# A nanobody against RNA polymerase subunit Rpo5

The surface this binder covers is a set of strands, their neighbouring loops and part of a helix on DNA-directed RNA polymerase subunit Rpo5 from Candidatus Parvarchaeota. The binder is a 121-residue nanobody, numbered sequentially rather than by an antibody scheme. All structures and binding outcomes here are computed, not measured.

Target sequence: MDIDIFANRLSPKYKILDSNEADSILLRFKCSRSNLPKIRMADPAVIALKANEGDILEITRASKTAGEAVYYRVVIR

Starting design: QVQLVESGGGSVQAGGSLRLSCAASGVTADDYHLGWFRQAPGKQREFVAAIDSQFGRTYYADSVKGRFTITRDNAKNTMYLQMDSLKPEDTAVYYCNAEIFNYGGEDEDYWGQGTQVTVSS

Folding the sequences together gives this model.
Amino acid sequence: MDIDIFANRLSPKYKILDSNEADSILLRFKCSRSNLPKIRMADPAVIALKANEGDILEITRASKTAGEAVYYRVVIR
Amino acid sequence: QVQLVESGGGSVQAGGSLRLSCAASGVTADDYHLGWFRQAPGKQREFVAAIDSQFGRTYYADSVKGRFTITRDNAKNTMYLQMDSLKPEDTAVYYCNAEIFNYGGEDEDYWGQGTQVTVSS
């Protein structure tokens, strides 16, 4: 039985970027996958999303300062 | 232990400038915002500006856009608020804030003790 970890408003929202989106983010921030913070394959969010090693996740949550805070992580083993 | 120490407050005439500093220590999370809020007597604390940890993206309240600039010195883990074209309505206690985004627990907020900014006409 899977609990919907994305329904809780206090939980981050996760999105796997497609290749065009990933390229755009890396270009915009002038970085590589190796420069991004990491998230491991064993992380419950990665498992639930069925993300693969190398995927870039866009992670969104409510923020008192920005309205929404958007952070990026790359999946590693 | 997260600690935030503000400095740089003071008195200035309208049209003048001030630069606030916030030295942050004890932040171990990768994802966080450092920012400034302010509170004038009898008013609610309001957002002023913030800068994120990952890419240094900046966020400003409409009332300060174009006049205030937030920056961060990563080597010193210190952020700065350059306040130009100050107005009497900018008079307030300014608080440094750290908004910590956690991935296995609740998000956290930390606050400094505040520094007074007074703008006289």

Each variant makes one change to the binder, starting from the running best.

## R57I

Is R57I likely to strengthen binding?

Result: No, it probably weakens it. In CDR2, arginine lies against target F29 and hydrogen-bonds to the backbone of target V70. Isoleucine cannot supply that bond, and the variant has no reliable pose to inspect.

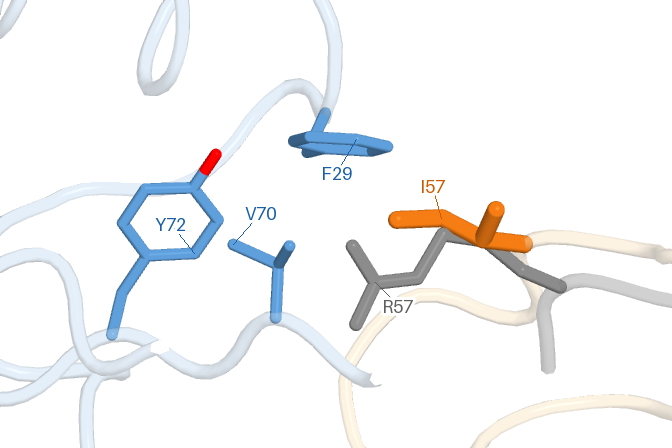
R57I near target F29, V70 and Y72, with the old side chain gray, the new one orange and target residues blue. These views use one predicted model apiece and draw its polar contacts as dashes; the text goes by what most predictions agree on, which may be fewer bonds.

## F55M

Does F55M improve affinity for the target?

Result: No, predicted affinity drops. This CDR2 phenylalanine rests against target F29 and Y72. Flexible methionine may be a poor substitute among aromatic rings, though its pose is too uncertain to tell.

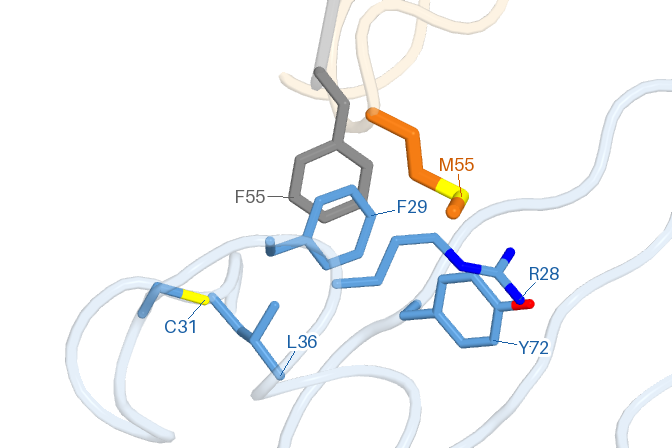
F55M beside target F29, C31 and Y72.

## N97L

Does binding drop with N97L?

Result: No, it is predicted to climb, and the change is carried forward. This CDR3 asparagine only grazes target T65, whereas leucine leans on target K64, as binder F37 now does too. Covering the lysine's hydrocarbon stem plausibly outweighs the lost hydrogen bond between binder H33 and target S63.

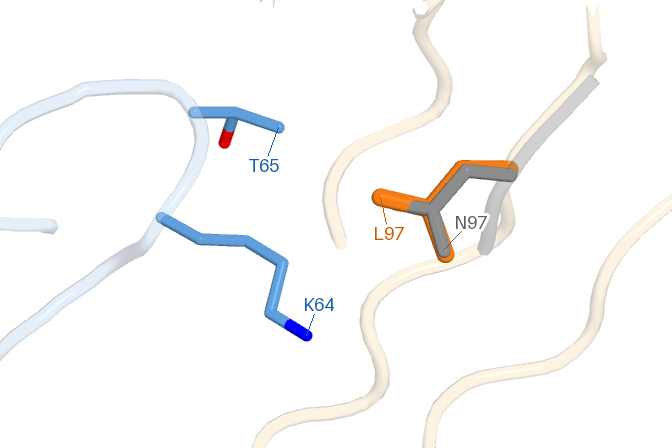
N97L with target K64 and T65.

## D52Y

Is D52Y bad news for binding?

Result: Yes, very bad news in the prediction. The CDR2 aspartate hardly meets target Y71. Tyrosine contacts target A69, V70 and Y71 and hydrogen-bonds to the backbone of target E68 and V70, while binder S53 loses its backbone bond to target Y71. The added contacts do not explain the decline; the ring may strain the loop.

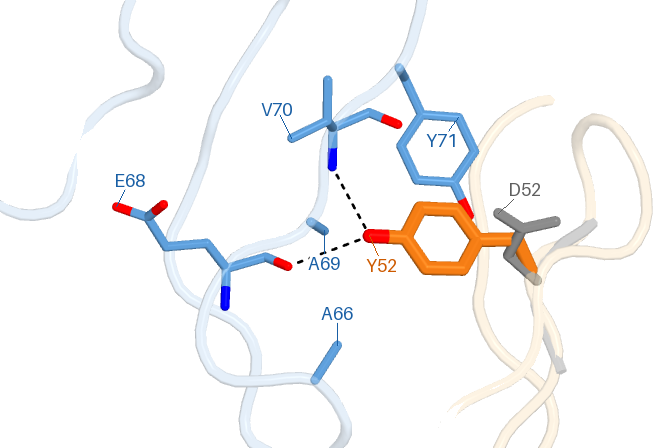
D52Y near target E68, A69, V70 and Y71.

## D31W

Is the binder worse after D31W?

Result: No, it is predicted to bind far better, and this becomes the running best. The CDR1 aspartate touches target Y71 and forms a salt bridge with target R73. Tryptophan gives up the bridge and spreads across target I59, T60, R61, A69, V70 and Y71, probably burying much more nonpolar surface. Binder D30 takes up contact with target Y71 as binder Y32 and H33 release it.

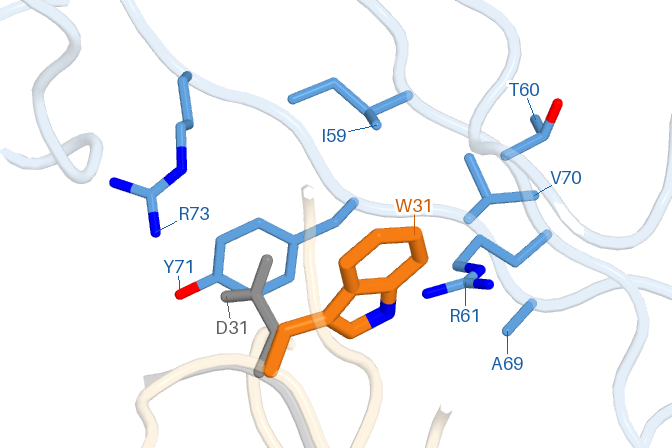
D31W with target I59, R61, Y71 and R73.

## Y59R

Is Y59R likely to strengthen binding?

Result: No, it probably weakens it. Both side chains at this CDR2 position touch target A66, and arginine adds a hydrogen bond to the backbone of target T65. That bond may not repay the cost of replacing a rigid ring with a flexible, charged chain.

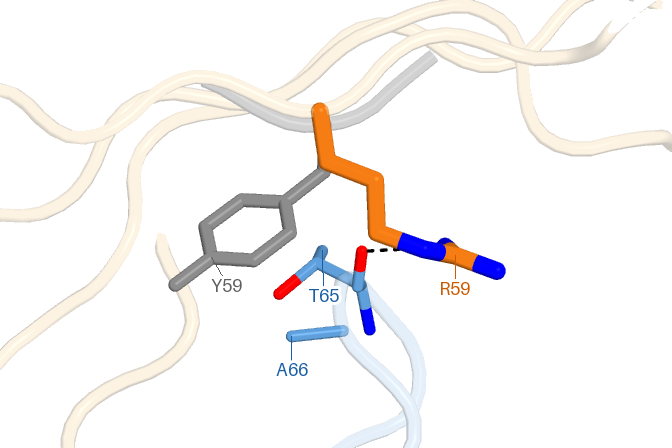
Y59R beside target T65 and A66.

## Q54K

Does Q54K improve affinity?

Result: No, predicted affinity is about steady, so the running best stays. In CDR2, glutamine contacts target Y71 and Y72 and hydrogen-bonds to the latter's backbone. Lysine bonds to the backbone of target N35 instead and touches target P37 and Y71, apparently an even trade.

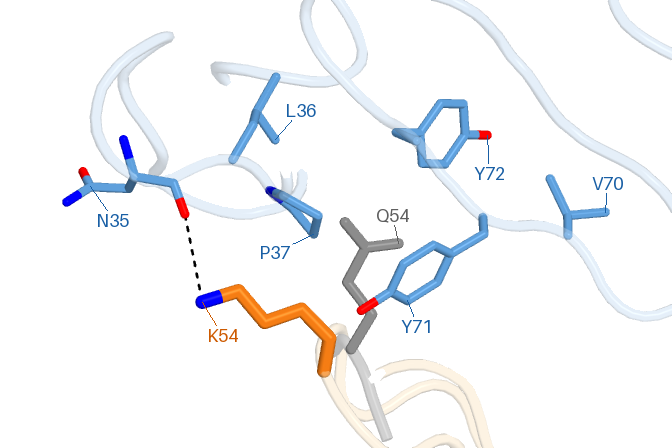
Q54K near target N35, P37, Y71 and Y72.

## R57S

Does binding drop with R57S?

Result: Yes, it is expected to drop. Serine only brushes target F29 and loses arginine's bond to the backbone of target V70. Together with R57I, this suggests the position needs both reach and a hydrogen-bond donor.

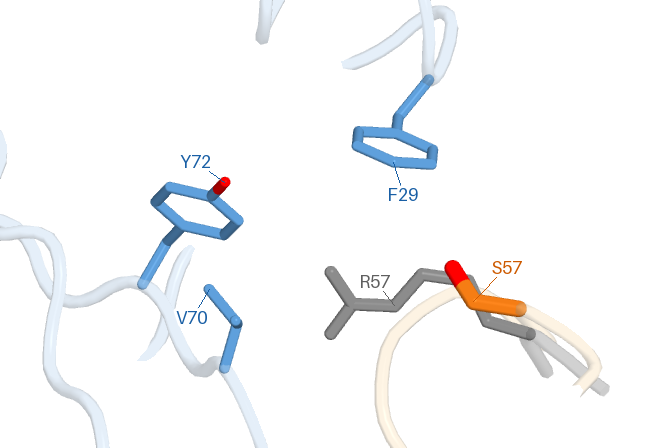
R57S with target F29, V70 and Y72.

## D52F

Is D52F bad news for binding?

Result: Yes, the predicted loss is large. In the running best, the aspartate has no lasting contact with the target, and with phenylalanine the complex cannot be placed reliably. Tyrosine's hydroxyl therefore seems unlikely to be the sole cause of the earlier decline.

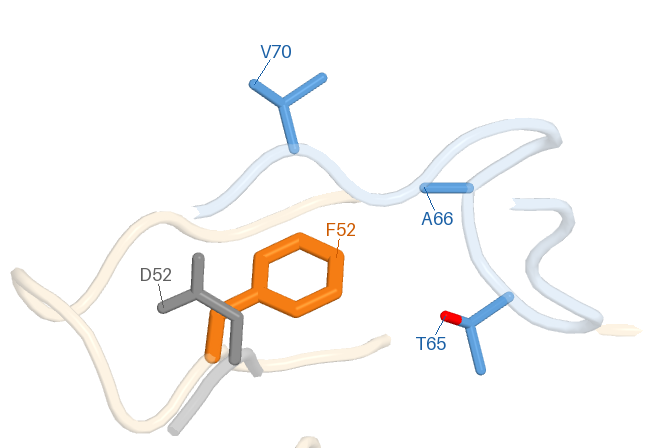
D52F near target T65, A66 and V70.

## D52H

Is the binder worse after D52H?

Result: Yes, it is predicted to bind far worse, again without a dependable pose. Even a smaller, polar ring fares badly. The aspartate may help shape CDR2, or there may simply be no room for a ring.

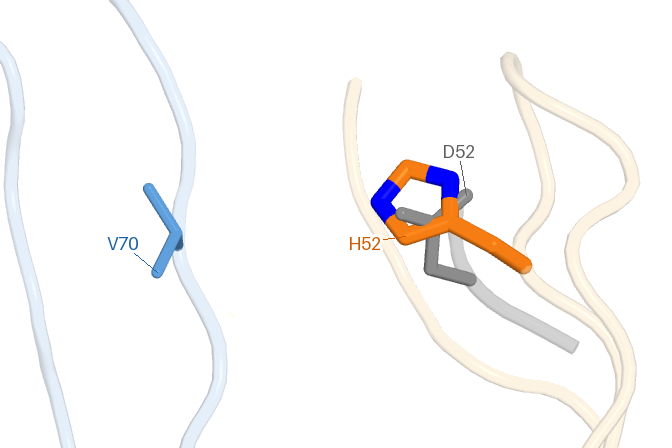
D52H near target V70.

## E99D

Is E99D likely to strengthen binding?

Result: No, it probably weakens it greatly. This CDR3 glutamate hydrogen-bonds to target S63 and T65 and to the backbone of target K64. Aspartate keeps the charge but is one methylene shorter and only skims those residues, so reach appears essential.

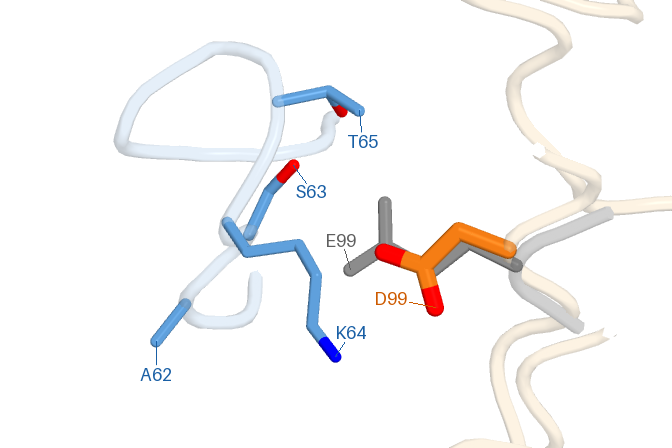
E99D with target S63, K64 and T65.

## D107T

Does D107T improve affinity?

Result: Yes, predicted affinity improves, and the change is kept. In CDR3, aspartate's salt bridge with target R61 gives way to a hydrogen bond from threonine. The contacts alone do not explain the gain, though a neutral side chain may cost less to strip of water.

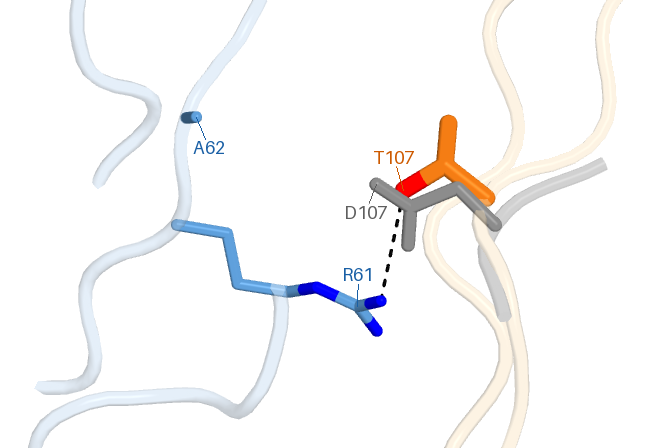
D107T beside target R61 and A62.

## F55I

Does binding drop with F55I?

Result: Yes, it is predicted to drop sharply. Phenylalanine now contacts target F29, C31 and Y72, of which isoleucine retains only F29. Binder R57 also loses its hold on target F29 and V70 and ends up near target R28, where like charges may repel.

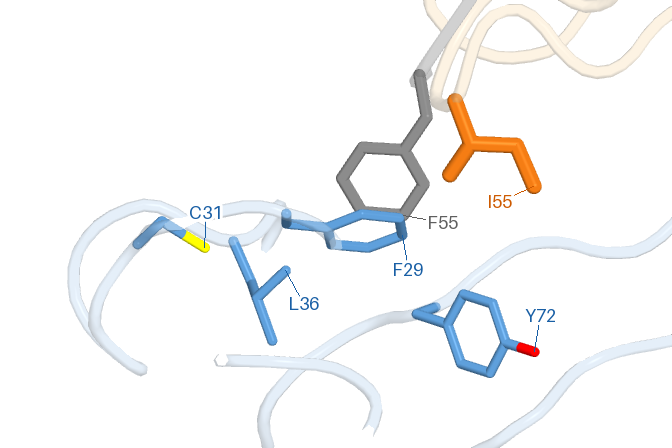
F55I with target F29, C31 and Y72.

## F55G

Is F55G bad news for binding?

Result: Yes, binding is expected to weaken. Glycine leaves only a faint contact with target F29, and binder R57 again loses its contacts with target F29 and V70. The phenylalanine ring seems both to fill this patch and to help position the arginine.

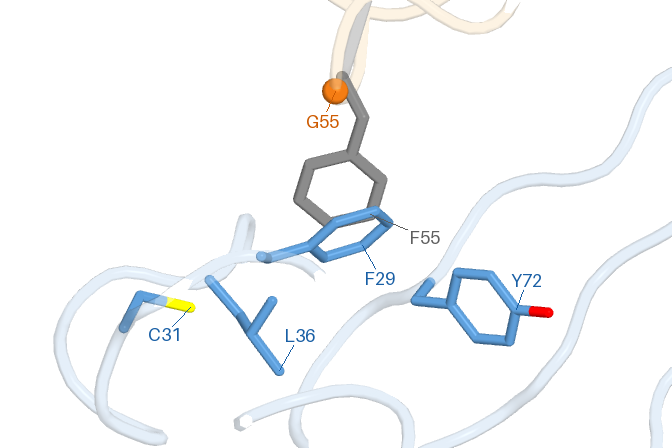
F55G near target F29, C31 and Y72.

## G105A

Is the binder worse after G105A?

Result: Yes, it is predicted to bind worse. Alanine preserves this CDR3 glycine's backbone hydrogen bond to target R61, but binder T107 loses its bond to the same arginine. The added methyl may restrict the loop's shape.

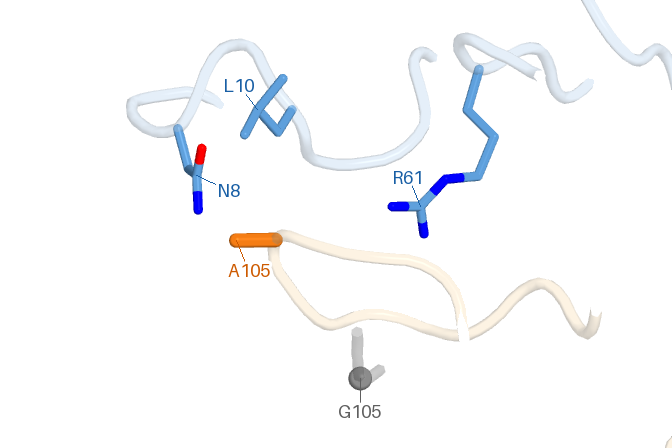
G105A near target N8, L10 and R61, with the old binder laid onto the new pose.

## Q54F

Is Q54F likely to strengthen binding?

Result: No, it probably weakens it. Phenylalanine touches target P37 and Y71 but forfeits glutamine's bond to the backbone of target Y72, with no substitute of the kind lysine finds. Binder D30 also loses contacts with target Y71, and binder W31 with target T60, which may outweigh gains elsewhere.

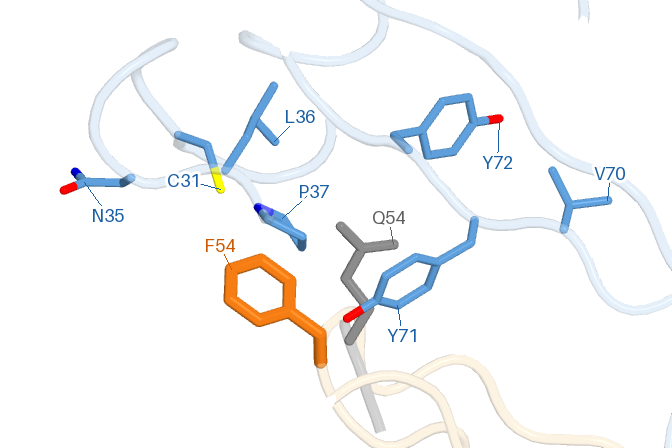
Q54F with target P37, Y71 and Y72.

## The overall best design

The best design carries N97L, D31W and D107T. It is predicted to bind far better than the starting design, and its interface is modelled with confidence.

Final design: QVQLVESGGGSVQAGGSLRLSCAASGVTADWYHLGWFRQAPGKQREFVAAIDSQFGRTYYADSVKGRFTITRDNAKNTMYLQMDSLKPEDTAVYYCLAEIFNYGGETEDYWGQGTQVTVSS

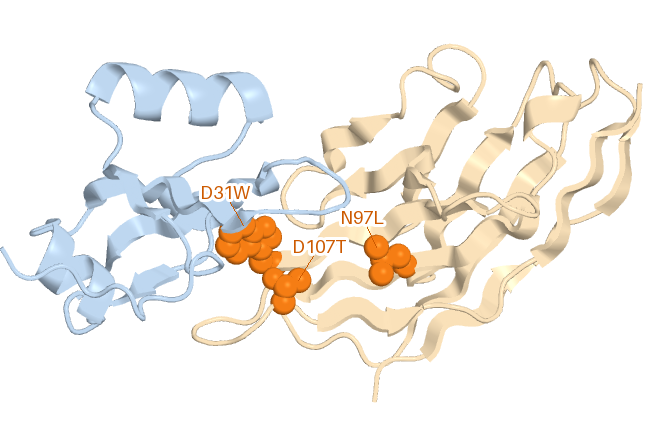
The whole final complex, with the target pale blue, the binder pale orange and side chains that differ from the start as orange spheres.

## What this target wants from a binder

The predictions favor nonpolar cover in three places: a broad tryptophan at binder position 31 over the target strands bearing I59 and Y71, leucine at 97 against target K64, and phenylalanine at 55 against target F29, C31 and Y72. Tyrosine is preferred to arginine at binder position 59, beside target A66.

They also favor polar side chains of the right length: glutamate at binder position 99 for the target's S63–T65 loop, arginine at 57 for target F29 and the V70 backbone, and a donor such as glutamine or lysine at 54. Near target R61, they prefer neutral threonine at 107 and glycine at 105.

The modelled outcomes argue against rings at binder position 52, shorter side chains at 57 or 99, and giving up the ring at 55. Extra contacts do not ensure a predicted gain, and a salt bridge can be worth trading away.